# A helical minibinder against a DUF1828 domain

A loop glutamine sits in the middle of this site, with strands to one side and a short helix to the other. The target is a bacterial DUF1828 domain-containing protein, and the binder is a 79-residue design with three helices.

Target sequence: MICTTIISKVGFECFPIGEGLLRIISPFTYGNDGEHVGAFIQQISDGSYKISDQGDTLLNMEARGITLNQRQLDILRSVLAHEGVELNERGEILKWAREESELEQAISDIIRASILASNGKLSSKSAITMGN

Starting binder: SNQLWDDYRYLERKALKEHKKKYGLTEDQFKELVEEMFNGKLEKEIIEMIRNGIDDISDEDLSKLINDEVEEIVKKILA

The two are predicted to dock like this:
């Protein structure tokens, strides 16, 4: 699993952490404070991949004074599902891929979903207005 | 596998939130703390362990390493 074959978009950075573990840093930021939106790619023992923000989106939101209750988390989970990604019990936004050719789209989906969650620009009126 | 990285990231987020509350960190101070943990000393040590195939550290020992590093950085921010 090599960075240059995984993502080639301008402004994206890719750093190998360990065997089968990559860090992706996008040119997009959470709000206007300059924290970059990113993702991690983990190769799983069955040859599949996990693409995840490793909880960074919800952590960034908390740093901005936004902590979601369970109802708001459930609404967010439903909205993110429409974007093709999951929100798990550890507060991670994630997606699974079966093969390397799916990774660029999966990274894009995680980054887009993370921005959507953090900025409250959802396709419905529900999640962010209920959080504050 | 990369279970060590997953456990590190989870315990790190937990420790960060706990220290924000414990010391009453401002939003700017908390952002500084999170940024200092990014690519910081402990993160580099964890990456080296993963690269060497070390995966038998206990959650207790990992938690202690994380809390010690977070505490050290918080004290520098508040100094």

Every structure and outcome here comes from computation, with no assay behind it. Binder helix 1 runs past that glutamine, the target's Q54, while helix 2 meets target L59 and A63 and helix 3 reaches target I17 and R23. Each step mutates the baseline, meaning the best design so far.

## Around the target's D56 and D33

The first step is R9Y, in helix 1, where the arginine rests against target Q54 and forms a salt bridge with target D56. For predicted binding, the mutation is very harmful, and it is dropped. The complex no longer settles into a reliable arrangement. Tyrosine has no positive charge to offer the aspartate, which may be the cause.

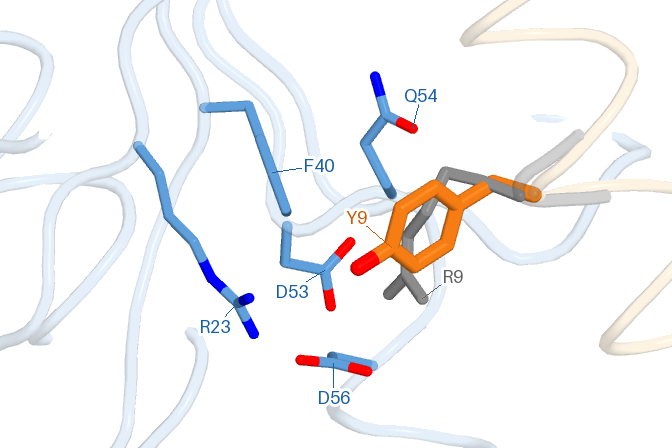
R9Y near target Q54 and D56, with the old side chain gray, the new one orange and target residues blue. Each close-up shows one of several predicted models, with close polar atoms joined by dashes; the text follows the consensus of the predictions, so the two can differ.

K31R and E35M come together in helix 2. Binder K31 lies against target D33, and binder E35 sits near a like charge, the target's own E35. I'd call the pair neutral for predicted binding, so the baseline stands. Both new side chains only graze the target, and binder F38 loses contact with target R23. Removing the repulsion brings no net gain in this pairing, perhaps because these positions are peripheral.

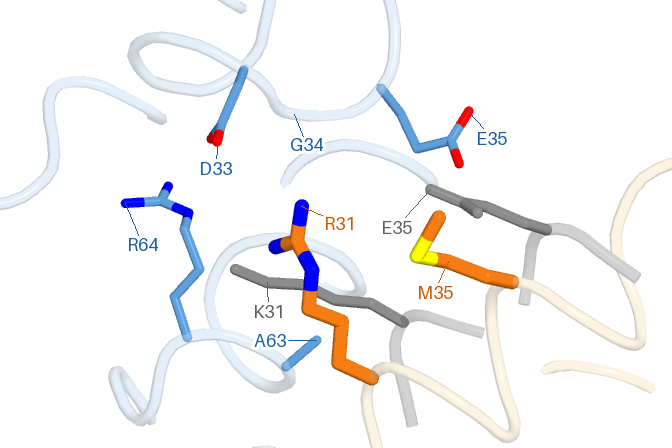
K31R and E35M with target D33, E35, A63 and R64.

Next, R9L accompanies K31R, replacing the binder's partners for target D56 and D33, respectively. Our calculations indicate that the pair strongly disfavors complex formation, and neither is kept. No dependable binding mode emerges. The effects are not separated, though R9L is the likelier cause, since K31R was tolerated alongside E35M.

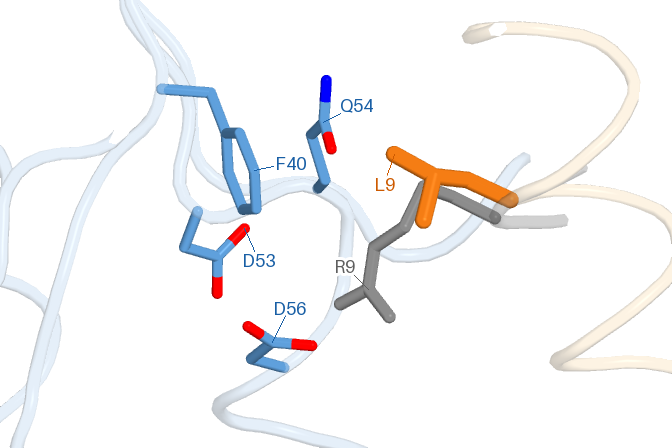
R9L near target F40, Q54 and D56.

R9H puts a short, mostly uncharged ring in place of the arginine that touches target Q54 and D56. It yields a binder predicted to grip far less firmly than the baseline, and is discarded. Histidine still leans on Q54, but the salt bridge is gone, as is the hydrogen bond from binder W5 to Q54. Contact with the glutamine alone seems insufficient.

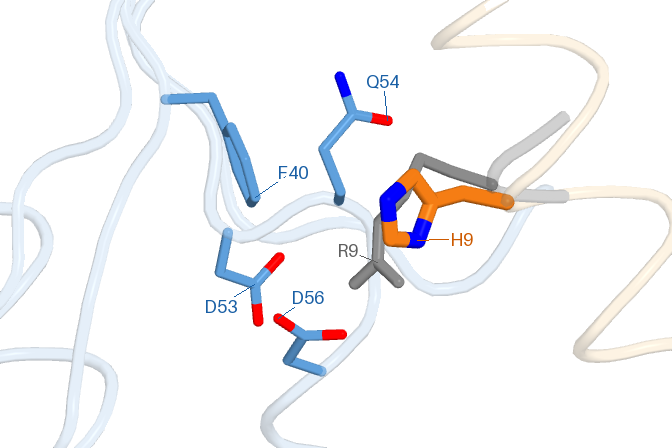
R9H beside target Q54 and D56.

## The target's helix and strand face

F30Y adds a hydroxyl to the helix 2 ring that covers target L59 and A63. For modelled binding, this is harmful, so phenylalanine stays. Tyrosine touches target E62 and A63 but leaves L59, and binder W5 again loses its bond to target Q54. Giving up the nonpolar contact with L59 is a plausible cost.

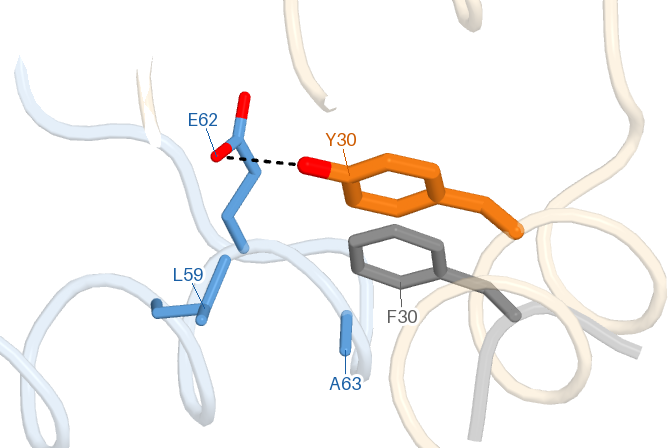
F30Y against target L59, E62 and A63.

N2L changes the start of helix 1, where asparagine hydrogen-bonds to the backbone of target G20 and touches target L21. I'd call it a winner for predicted binding, and it enters the baseline. Leucine settles against target Q42, while binder W5 slips off target I17. The contacts don't clearly explain the gain, though leucine favors helices and may suit this partly nonpolar face.

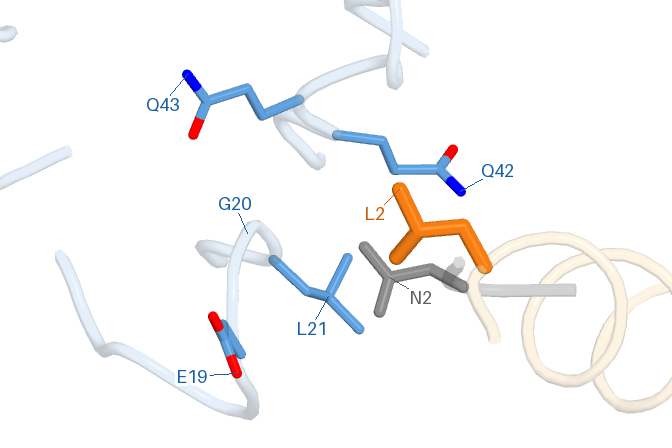
N2L among target G20, L21 and Q42.

On the new baseline, R9Q substitutes a neutral amide for the arginine lying across target Q54 and paired with target D56. The calculations indicate that it strongly disfavors the complex, and it is set aside. Glutamine retains only the Q54 contact. Binder R13 also loses its salt bridge with target E92, and binder F38 leaves target R23. Polarity apparently cannot stand in for arginine here.

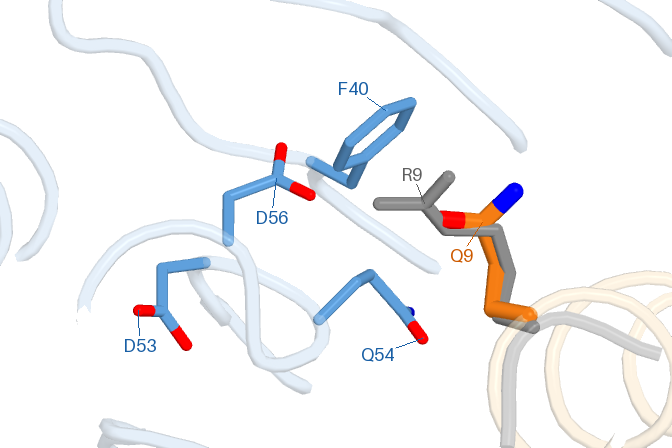
R9Q near target Q54 and D56.

F30L shrinks the side chain that now spans target L59, E62 and A63. The resulting binder is expected to hold less firmly, and the baseline is unchanged. Leucine reaches only A63. Binder W5 regains target I17 and binder K17 forms a salt bridge with target E62, but binder R51 loses its backbone bond to I17. Both replacements at position 30 abandon L59, suggesting that phenylalanine's shape matters as well as its hydrophobicity.

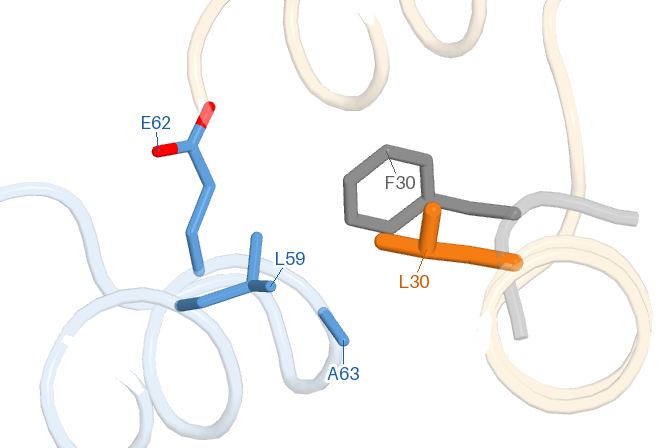
F30L with target L59, E62 and A63.

## Around the target's R90 and R23

D7S and R13K arrive together in helix 1. Binder D7 pairs with target R90. Binder R13 hydrogen-bonds to the backbones of target Q54 and R90, lies over G55 and L59, and forms a salt bridge with E92. For predicted binding, the combination is very harmful and is not retained. Serine makes no lasting contact. Lysine keeps the Q54 bond but pairs with target D56, giving up E92 and R90, while binder D6 loses a salt bridge to target K50. Lysine may be unable to bridge as arginine's branched head does, but neither mutation is tested alone.

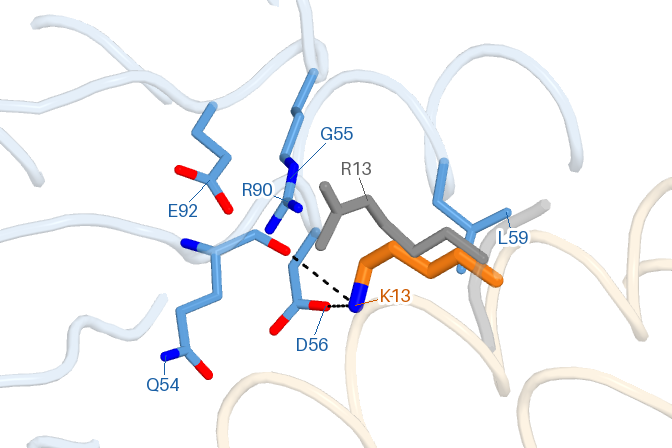
R13K among target Q54, D56, L59, R90 and E92.

Y10D replaces a helix 1 ring that lies against target R90. I'd call it a loser for predicted binding, by a wide margin, so Y10 remains. The aspartate does form a salt bridge with R90, but binder R13 loses contact with target L59. An exposed ion pair probably repays less than a broad aromatic face against the arginine.

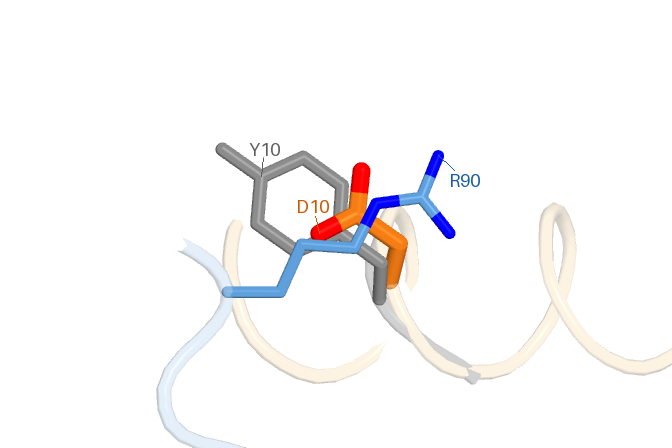
Y10D next to target R90.

F38H alters the helix 2 ring that touches target R23. Our calculations indicate that it favors complex formation, and it joins N2L in the baseline. Histidine only brushes target E35, D56 and L59, so direct contacts don't account for the gain. A more polar ring may be more comfortable beside these acidic residues.

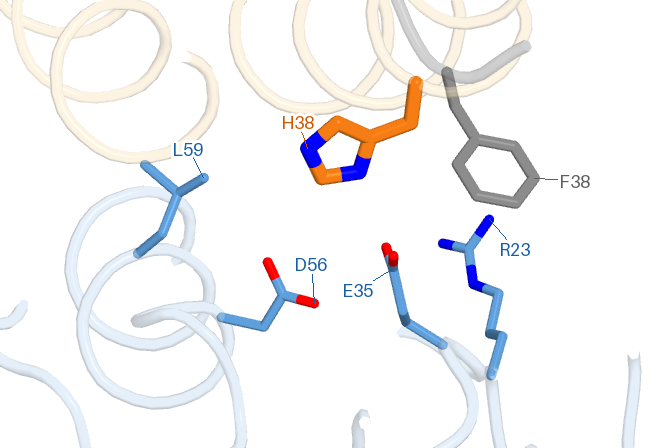
F38H with target R23, E35, D56 and L59.

## Helix 1 along the target's F40 and Q54

W5H reduces the large ring resting on target L21 and F40. This yields a binder predicted to grip much less firmly, and tryptophan is retained. Histidine touches both residues and adds a hydrogen bond to target Q54, while binder E27 loses contact with target R64. The likely deficit is buried nonpolar area, which the new bond does not replace.

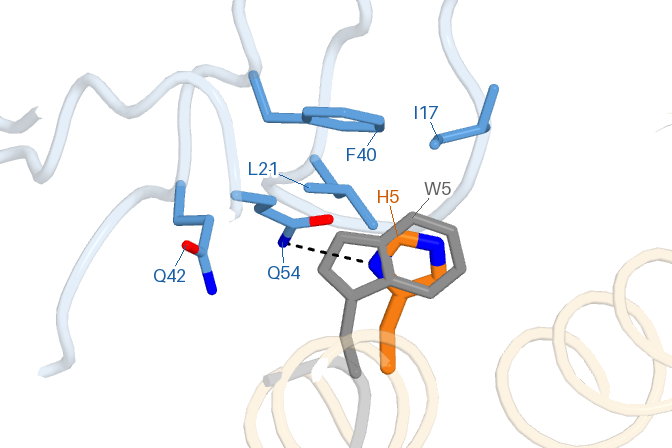
W5H against target L21, F40 and Q54.

Q3W and R9K are tried together. Binder Q3 only skims target R90, whereas R9 now contacts target F40 and Q54 and pairs with D56. For computed binding, the pair is harmful, and both are dropped. Tryptophan finds no steady partner. Lysine touches only Q54, missing D56 despite its charge, and binder E27 again leaves target R64. Arginine's reach and geometry may matter, although Q3W could contribute to the loss.

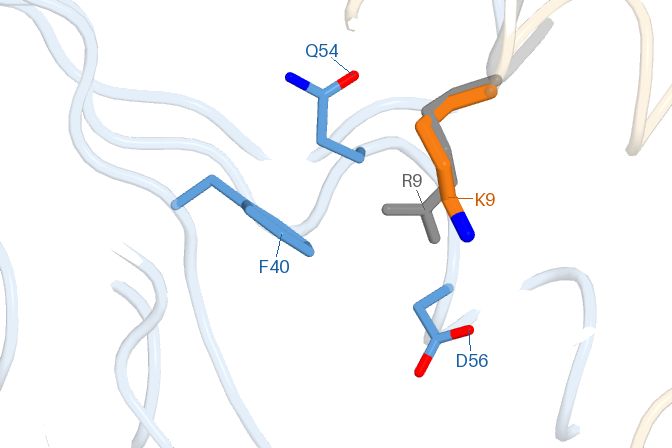
R9K near target F40, Q54 and D56.

D6L removes an aspartate that hydrogen-bonds to target Q42 and Q54 and pairs with target K50. I'd call it neutral for predicted binding, and D6 stays. Leucine makes only glancing contact with the glutamines. Binder D7 and R13 lose their bonds to target R90, and binder K20 its bond to target E62. Meanwhile binder W5 gains a bond to target Q54, and helix 2 picks up contacts with target A63 and E35. These shifts may offset one another.

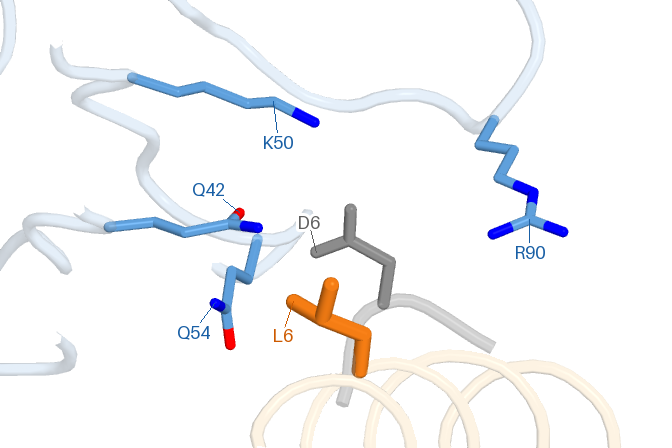
D6L with target Q42, K50 and Q54.

R13E reverses the charge of the residue that pairs with target E92, covers G55 and L59, and bonds to the Q54 and R90 backbones. The calculations indicate that it strongly disfavors the complex, and it is rejected. Glutamate hardly engages the target, and binder D6 and D7 lose their salt bridges; new bonds from binder W5, R9 and K31 do not compensate. A carboxylate cannot donate hydrogen bonds to backbone carbonyls and is probably repelled by E92.

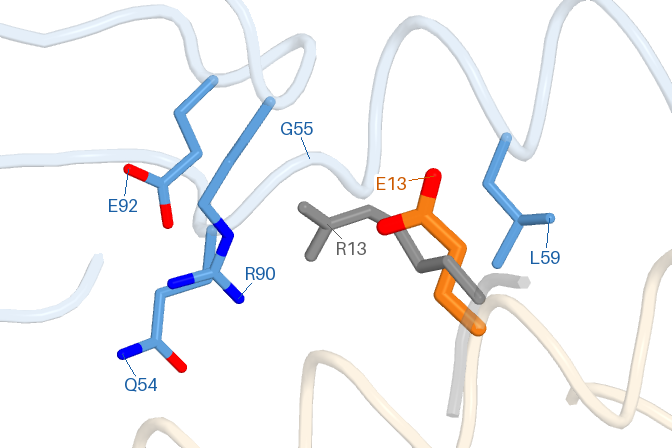
R13E near target Q54, L59, R90 and E92.

## Helix 2 beside the target's L59 and A63

E27N and V34I both change helix 2, where E27 touches target R64 and G65 and V34 touches target L59. Together they yield a binder predicted to grip more firmly, and both are carried forward. Asparagine now lies against target A63, and isoleucine stays on L59. The extra carbon may fill that contact better, or the smaller amide may seat the helix better; their contributions are not separated.

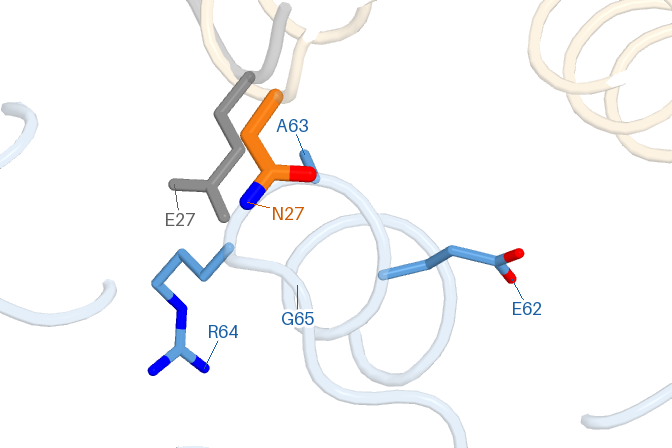
E27N with target A63, R64 and G65.

## The whole interface

The best design carries N2L, E27N, V34I and F38H. Its predicted binding is far better than the starting design's, and its interface is modelled with confidence.

Final binder: SLQLWDDYRYLERKALKEHKKKYGLTNDQFKELIEEMHNGKLEKEIIEMIRNGIDDISDEDLSKLINDEVEEIVKKILA

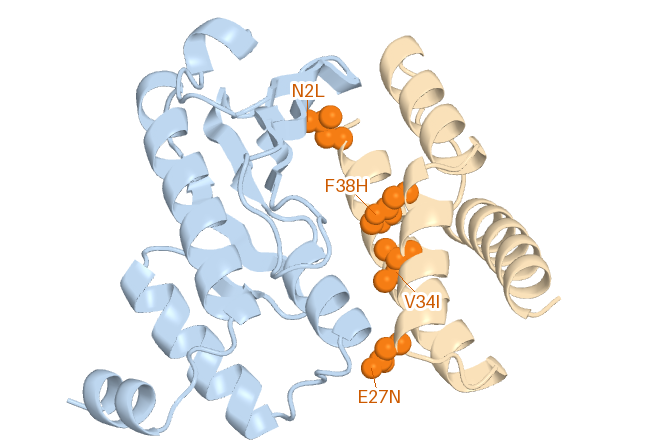
The final complex, with the target pale blue, the binder pale orange and the side chains changed from the start as orange spheres.

The predictions favor a helix 1 built around arginines at 9 and 13. R9 pairs with target D56, while R13 links target E92 with the backbone around Q54. Every design replacing either fares worse, including those with lysine, though lysine is only tested alongside other mutations. Large aromatics are preferred at 5, over target L21 and F40, and at 10, against target R90. Leucine is favored over asparagine at 2.

On helix 2, the predictions favor phenylalanine at 30 to cover target L59 and A63, histidine over phenylalanine at 38, and N27 with I34 as a pair. Positions 6, 31 and 35 look more forgiving. On helix 3, E43 pairs with target R23, and I47 and R51 meet target I17, but these positions are untested.

The changes to avoid, by these predictions, are losing either arginine, uncovering target L59, and trading the aromatic surface at 5 or 10 for an extra hydrogen bond or salt bridge.